# Reading an antibody interface on SpoVG, one mutation at a time

The target is septation regulator SpoVG, from Eubacteriales.

Target sequence: MTITDIKIRKLIDEGKVRAVVSVTFDDSLVCHDIRVIAGEQREFIATPSRRTSDGTFIDIVHPINSAFRTFLEESVLKAYHEELDRRSQQQAPGE

Starting antibody, with VH and VL each numbered sequentially from its own first residue: VH: QVQLVQSGAEVRKPGASVKVSCKASGDTFLYDSDSWVRQAPGQGLEWMGSISERRVTTAYAQKFQGRVTITADESTSTAYMELSSLRSEDTAIYYCARQERNKPGFDSWGKGTLVTVSS VL: DIQMTQSPSTLSASIGDRVTITCRASEGISKGLAWYQQKPGKAPKLLIYKASTLQSGAPSRFSGSGSGTDFTLTISSLQPDDFATYYCQQYKSDTKTFGGGTKLEIK

Modelled complex:
Amino acid sequence: MTITDIKIRKLIDEGKVRAVVSVTFDDSLVCHDIRVIAGEQREFIATPSRRTSDGTFIDIVHPINSAFRTFLEESVLKAYHEELDRRSQQQAPGE
Amino acid sequence: QVQLVQSGAEVRKPGASVKVSCKASGDTFLYDSDSWVRQAPGQGLEWMGSISERRVTTAYAQKFQGRVTITADESTSTAYMELSSLRSEDTAIYYCARQERNKPGFDSWGKGTLVTVSS
Amino acid sequence: DIQMTQSPSTLSASIGDRVTITCRASEGISKGLAWYQQKPGKAPKLLIYKASTLQSGAPSRFSGSGSGTDFTLTISSLQPDDFATYYCQQYKSDTKTFGGGTKLEIK
Repeated sequence: MTITDIKIRKLIDEGKVRAVVSVTFDDSLVCHDIRVIAGEQREFIATPSRRTSDGTFIDIVHPINSAFRTFLEESVLKAYHEELDRRSQQQAPGE
Repeated sequence: QVQLVQSGAEVRKPGASVKVSCKASGDTFLYDSDSWVRQAPGQGLEWMGSISERRVTTAYAQKFQGRVTITADESTSTAYMELSSLRSEDTAIYYCARQERNKPGFDSWGKGTLVTVSS
Repeated sequence: DIQMTQSPSTLSASIGDRVTITCRASEGISKGLAWYQQKPGKAPKLLIYKASTLQSGAPSRFSGSGSGTDFTLTISSLQPDDFATYYCQQYKSDTKTFGGGTKLEIK
């Protein structure tokens, strides 16, 4: 399974949620609402989940093994930082 | 299968703080939250608080609000509970517990850390 | 915080008895309830979640029922290993409140 596109839908300047991201797999399936989280020690990602009527959180979409979780997380974080750099260059005149 | 290894017993004086650690051995991918539950001698279980780093949520029991801080370090698979302004009634065994992804209930528990508060 | 009231606080029973322990929530929790067993000097052990789902590895003589505010843990035929303290816990809200416990003693 390959990642074929990553779009930073929203950048958030405050709080622990820093971005809302869409990831496209194999040019065929998109997962929306992947979030970049600023943890105390490192950045990480959260995949979409919902809360059931009994209070349990159920994953909507999630990696089912550690290798893919790491690959997805690193890919999203790379795209997030590239977007931060791109935005920074647009704000600073570099002519 | 995940094992939770807690830091050793602590003795403190009233007014001090204590920080207890809980290291998960195994794949942290399998759990959703880290929780802390205490039990005073001869008493029942008392939920103190929980942290879910994946949903960016922390919740504390009203009784401990303002005195307890629960944090987690995903890079070391370690959760921490810090309790400040200690009193003699805080003498208890402090358990860490986990809730696995997509499954309710605390299905993994540490062996507990005895914290004794004495003058 | 949602309050959880267990009854009885102590229960005496004999091997082979059918035992019932109750738990009441101060507000509706749907099926957001778990049951735990704790033996002296040991950490609690999850028995039941979602009010009635038996945890893997738990003996089939344990069952749970209820929804909303009133919940029951039943042991169909008490065994020696079942003498312990039992706790309910709600997880419907973000504050995961425990009941006061029921100590099950040999008669």

Everything that follows is computed, not measured: the interfaces are model-generated structures, and the binding effects are predictions scored from them.

## 1. VH N102R

How is binding affected by N102R, a mutation in the third heavy-chain loop, CDR-H3?

Prediction: Negatively, and by a large margin. In the starting design, VH N102 sits against target I58 and D59, and its side chain hydrogen-bonds to both the backbone and the side chain of D59. With arginine there, the model finds no reliable placement, so no new contacts can be read. A positive charge facing an acidic D59 sounds attractive, but arginine is much larger than asparagine, and probably doesn't fit where the smaller side chain did. The starting design remains the working design.

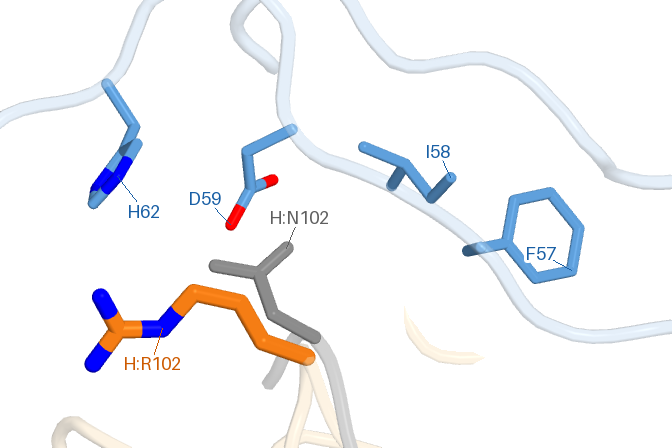
Close-up of VH N102R near target F57, I58, D59 and H62, with the old side chain in gray, the new one in orange and the target's residues in blue. Each close-up shows one of several predicted models, with close polar atoms joined by dashes; a bond that most other predictions lack is treated as absent in the text.

## 2. VH N102D + VL Y91D

Predict the direction in which N102D + Y91D shifts affinity for the target. One mutation is in CDR-H3, the other in the third light-chain loop, CDR-L3.

Prediction: Downward; affinity likely drops a great deal. VH N102 starts with its hydrogen bonds to target D59, and VL Y91 rests on target D54. Neither new aspartate is placed with confidence. Both mutations put a negative charge where the old residue met an acidic one, so repulsion is a likely reason. The two come together, so their shares can't be separated. The working design is unchanged.

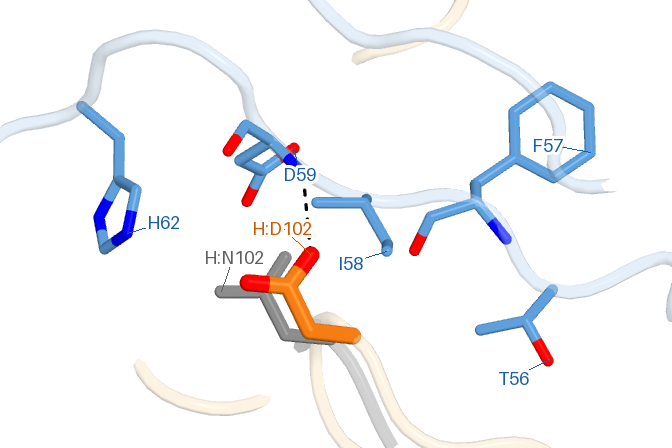
Close-up of VH N102D near target T56, F57, I58, D59 and H62.

## 3. VH F29M + VH N102L + VL K92R

Is F29M + N102L + K92R expected to increase the affinity of the binder for the target?

Prediction: No; a large decrease is expected. In the working design, VH F29, in CDR-H1, packs against target P63, I64, N65 and R69. VH N102 holds D59, and VL K92 lies against S53 and D54 while its backbone hydrogen-bonds to R51. None of the three replacements gets a reliable position. Leucine is nonpolar and can't replace the side-chain hydrogen bonds of N102, which may be part of the trouble. F29M and K92R can't be judged from this design. None of the three is kept.

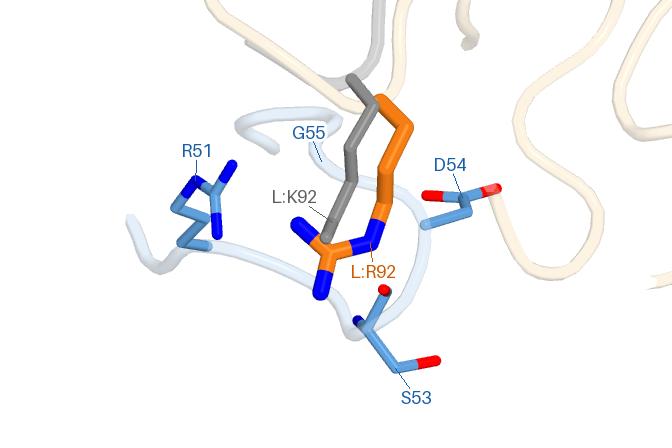
Close-up of VL K92R near target R51, S53, D54 and G55.

## 4. VH R54S + VH R101S + VL D94A

How is binding affected by R54S + R101S + D94A, which shortens three charged side chains at once?

Prediction: Negatively, again by a large margin. Before the change, VH R101 forms a salt bridge with target D59, and VL D94 forms one with target R51. VH R54, in CDR-H2, only grazes F44 and A46. Serine and alanine carry no charge, so neither salt bridge can form, a plausible cause of the loss. The model settles on no dependable pose, and which mutation matters most stays open. The working design is still the starting one.

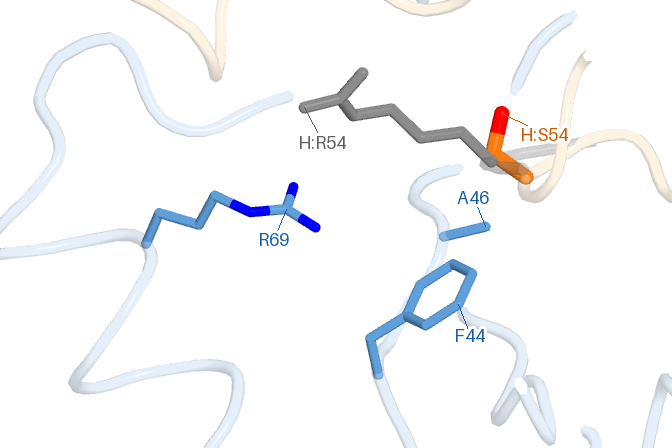
Close-up of VH R54S near target F44, A46 and R69.

## 5. VH L30F

Predict the direction in which L30F, in CDR-H1, shifts affinity for the target.

Prediction: Upward; affinity likely rises. VH L30 makes no steady contact with the target, and F30 makes only a light one, with I64. Nearby, framework residue VH E74 gains packing against F44 but gives up its salt bridge with R69. Phenylalanine is larger and aromatic, which may help it reach a nonpolar neighbor, though so slight a contact doesn't fully explain the gain. This mutation stands alone, so the predicted improvement belongs to it. L30F joins the working design.

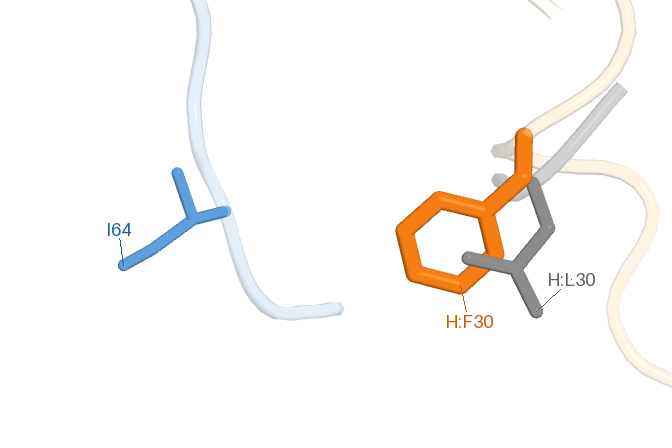
Close-up of VH L30F near target I64.

## 6. VH S33A + VH E53I + VL T95A

Is S33A + E53I + T95A expected to increase the affinity of the binder for the target?

Prediction: No; a decrease is expected. VH S33 and VL T95 have no steady contact with the target before or after. VH E53, in CDR-H2, grazes I37 and F44 as glutamate; as isoleucine it packs properly on F44, a sensible match of nonpolar with nonpolar. VH F29 also picks up S66. The contacts, then, look slightly better while the prediction is worse, and they don't explain why. All three mutations are dropped.

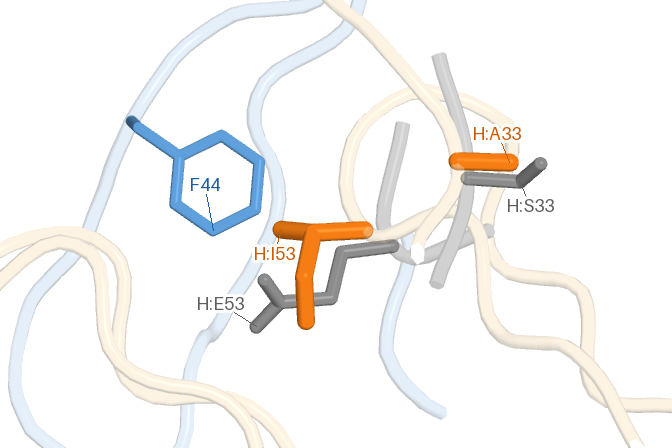
Close-up of VH E53I and VH S33A near target F44.

## 7. VH R54Y + VH R101N + VL K50R

How is binding affected by R54Y + R101N + K50R?

Prediction: Positively. VH R54 only brushes I37, F44 and A46, whereas Y54 packs on F44 and A46 and its side chain hydrogen-bonds to the backbone of T47. VH R101 trades its salt bridge with target D59 for a hydrogen bond, while VH R55 gains a salt bridge to that same D59. In CDR-L2, VL K50 barely meets D54, but R50 forms a salt bridge with it. Elsewhere, VH F30 now packs on F44 and VH Y31 on R69, while VH F29 loses P63 and R69 and VH V56 loses V17. An aromatic ring suits the F44 and A46 patch better than a charge does, which may contribute, but the three share the credit. All are carried forward.

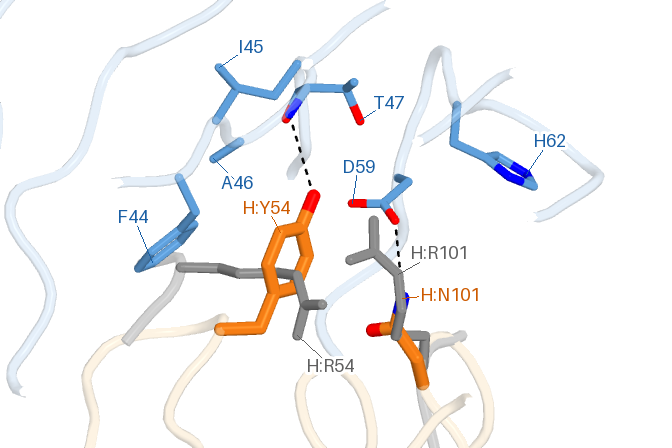
Close-up of VH R54Y and VH R101N near target F44, I45, A46, T47, D59 and H62.

## 8. VL S30R

Predict the direction in which S30R, in CDR-L1, shifts affinity for the target.

Prediction: Downward; affinity likely drops a great deal. VL S30 lightly touches target S53, and R30 packs against it more fully. More contact, yet a much weaker predicted binder: a long, charged side chain may simply be too bulky beside a small serine, though the contacts don't prove it. The mutation stands alone, so the loss is its own. The working design keeps S30.

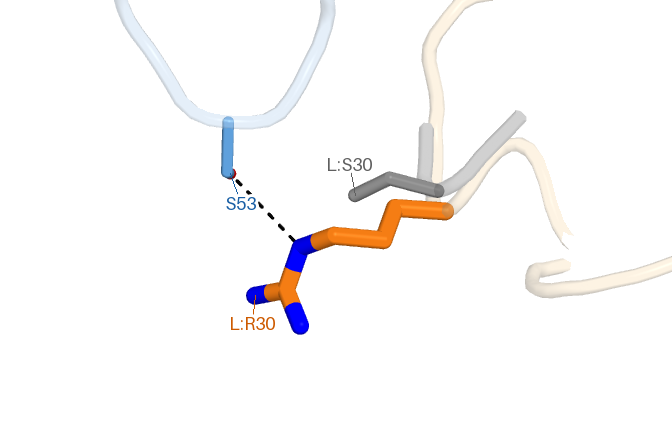
Close-up of VL S30R near target S53.

## 9. VH E53I + VH T57I + VH T58I

Is E53I + T57I + T58I, all in CDR-H2, expected to increase the affinity of the binder for the target?

Prediction: Yes, an increase is expected. VH E53 grazes Q41 and F44; I53 still grazes F44. VH T57 has no steady contact, but I57 packs on F57. Position 58 touches nothing steadily either way. Around them, VH Y31 gains a hydrogen bond to R69, VH D73 one to Q41 and VL S30 one to S53. In exchange, the backbone bond from VH A72 to Q41 goes, as do N102's packing on I58 and its bond to the backbone of D59. The nonpolar match between I57 and F57 is a likely help, but no single mutation earns the credit. E53I, seen earlier in a losing group, enters the working design here with the other two.

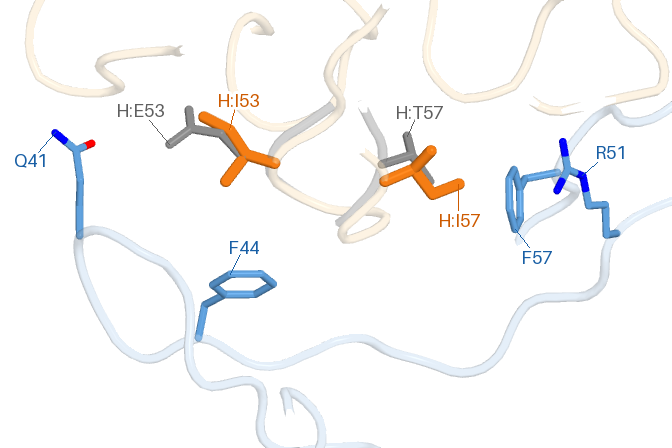
Close-up of VH E53I and VH T57I near target Q41, F44, R51 and F57.

## 10. VH S33A + VH D34T

How is binding affected by S33A + D34T, two neighbors in CDR-H1?

Prediction: Positively. Neither position has steady contact with the target, before or after. What changes is elsewhere: the VH N102 side chain regains its hydrogen bond to the backbone of D59, and the VL K92 backbone again bonds to R51. The effect may be indirect, through the binder's own loops, but the contacts can't show how. Both mutations are carried forward together.

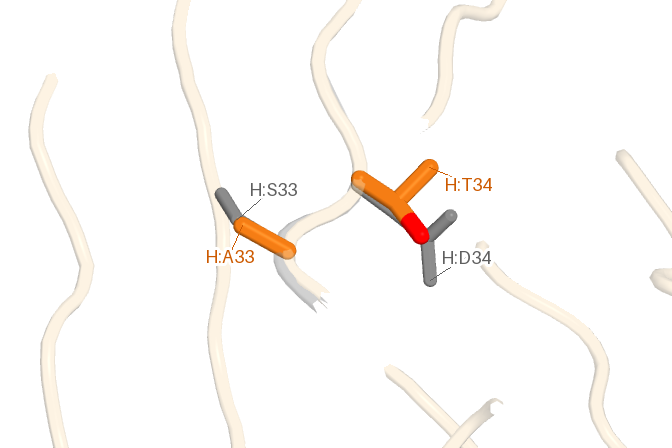
Close-up of VH S33A and VH D34T, where no target residue is close enough to be drawn.

## 11. VH F30A + VH P104H

Predict the direction in which F30A + P104H shifts affinity for the target.

Prediction: Downward; affinity likely drops a great deal. In the working design, VH F30 packs on R42 and F44; A30 reaches neither. VH P104, in CDR-H3, grazes T56, and H104 does the same. VH Y54 also moves its contacts to R69, losing A46 and the T47 backbone, while VH D73 loses Q41 and VH V56 gains I37. Alanine is too small to replace the aromatic ring, a likely part of the loss, though P104H isn't cleared. Both are rejected.

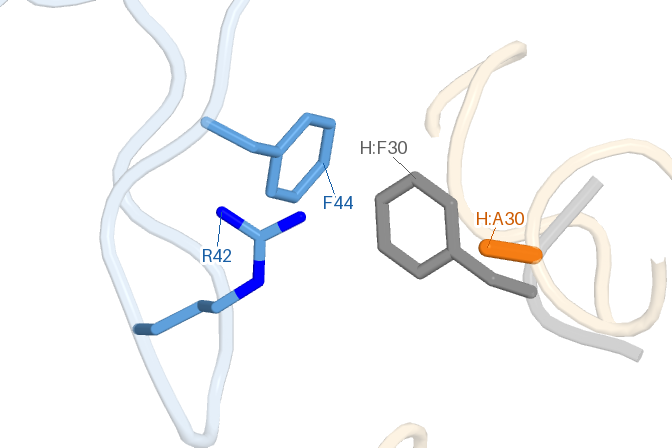
Close-up of VH F30A near target R42 and F44.

## 12. VL G32P

Is G32P, in CDR-L1, expected to increase the affinity of the binder for the target?

Prediction: No; a decrease is expected. VL G32 lightly touches D54, and P32 packs on it, while VH P104 gains packing on T56. Against that, VH Y31 loses its packing on R69, and VH N102 loses its hydrogen bonds to both the backbone and the side chain of D59. Extra packing by a nonpolar proline on a charged aspartate probably doesn't repay those polar losses. The working design keeps G32.

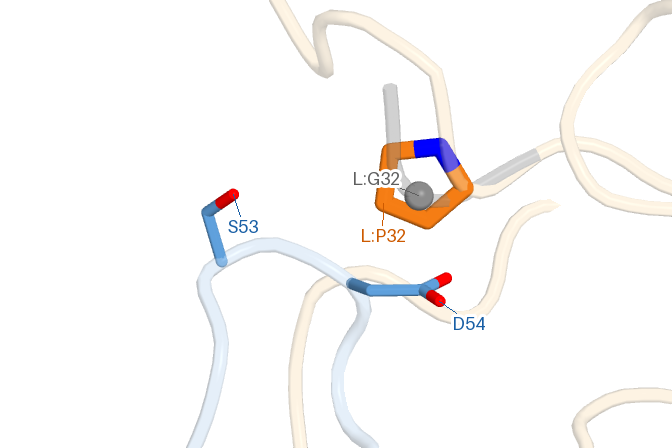
Close-up of VL G32P near target S53 and D54.

## 13. VH R55G + VH N102T

How is binding affected by R55G + N102T?

Prediction: Negatively, by a large margin. In the working design, VH R55 hydrogen-bonds to S49, packs on F57 and forms a salt bridge with D59, and VH N102 hydrogen-bonds to D59. Neither replacement is placed reliably. Glycine has no side chain to do R55's work, so its removal probably costs something, but N102T changes at the same time. Neither is adopted.

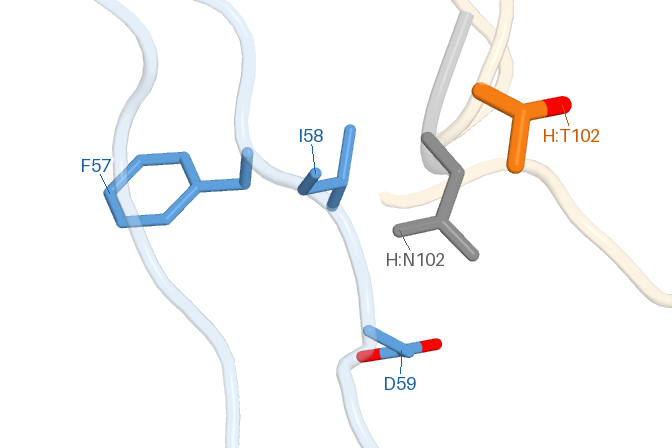
Close-up of VH N102T near target F57, I58 and D59, with the variant laid onto the earlier design's pose.

## 14. VL S93T

Predict the direction in which S93T, in CDR-L3, shifts affinity for the target.

Prediction: Neither direction; affinity likely unchanged. Serine and threonine both graze R51, and they are similar in size and polarity, which fits the flat result. Yet the model also drops VH N102's packing on D59 and its bond to the D59 backbone, along with the VL K92 backbone bond to R51. Contact lists and predicted affinity don't always move together. The working design keeps S93.

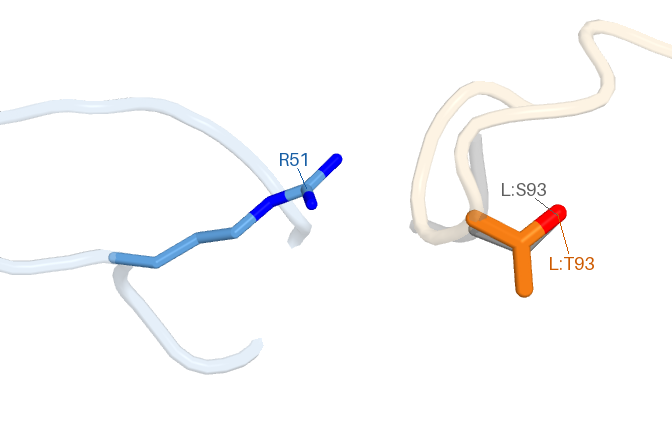
Close-up of VL S93T near target R51.

## 15. VL K31M

Is K31M, in CDR-L1, expected to increase the affinity of the binder for the target?

Prediction: No; no change is expected. Lysine and methionine both barely touch D54. Losing a positive charge beside an acidic residue might sound costly, but so light a contact probably contributes little. The working design keeps K31.

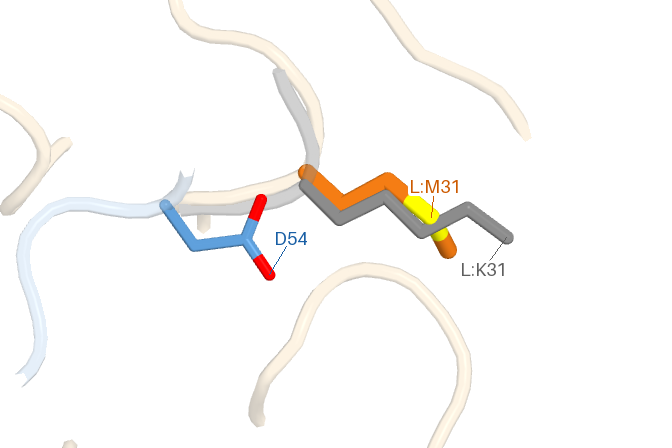
Close-up of VL K31M near target D54.

## The best design, and what this target wants

The overall best is the working design as it stood after S33A + D34T. It carries L30F, S33A, D34T, E53I, R54Y, T57I, T58I and R101N in VH and K50R in VL, and its predicted affinity is far higher than that of the start.

Final design: VH: QVQLVQSGAEVRKPGASVKVSCKASGDTFFYDATSWVRQAPGQGLEWMGSISIYRVIIAYAQKFQGRVTITADESTSTAYMELSSLRSEDTAIYYCARQENNKPGFDSWGKGTLVTVSS VL: DIQMTQSPSTLSASIGDRVTITCRASEGISKGLAWYQQKPGKAPKLLIYRASTLQSGAPSRFSGSGSGTDFTLTISSLQPDDFATYYCQQYKSDTKTFGGGTKLEIK

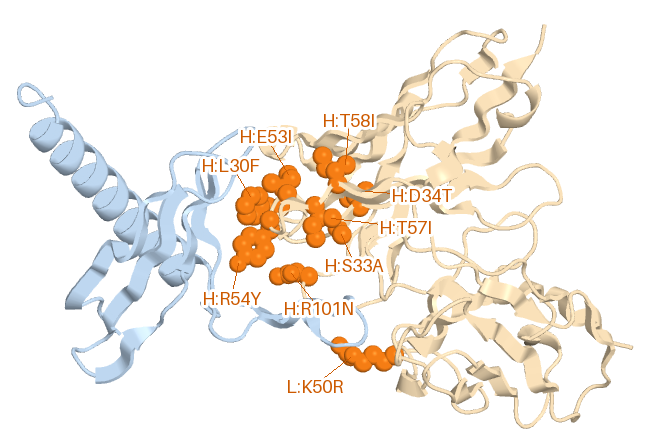
The whole final complex, with the target in pale blue, the binder in pale orange and the side chains that differ from the start as orange spheres.

The predictions favor a binder that matches each patch of SpoVG with its own chemistry. Around target F44 and A46, they favor aromatic side chains: F30 and Y54 in VH. L30F helps by itself; R54Y helps only as part of a group. Near F57, a nonpolar residue such as VH I57 looks suitable, again on grouped evidence.

Target D59 calls for polar or positive partners. VH N102 is the position to leave alone: arginine by itself is predicted to be far worse, and aspartate, leucine and threonine all appear in groups that fare just as badly. VH R55 also holds D59, and losing it together with N102 is costly. VH 101 is more tolerant, since asparagine there belongs to an improved group.

On the light chain, charge pairing is the theme: R50 with target D54, and D94 with target R51. Neither pair is tested alone. VL K96 sits near R51 with a like charge, an untested spot worth a look.

What to avoid, as the predictions have it, is bulk at VL S30, proline at VL G32 and negative charge facing D54 or D59. Added contact alone is no guarantee: S30R and G32P both gain packing and are still predicted to bind less well.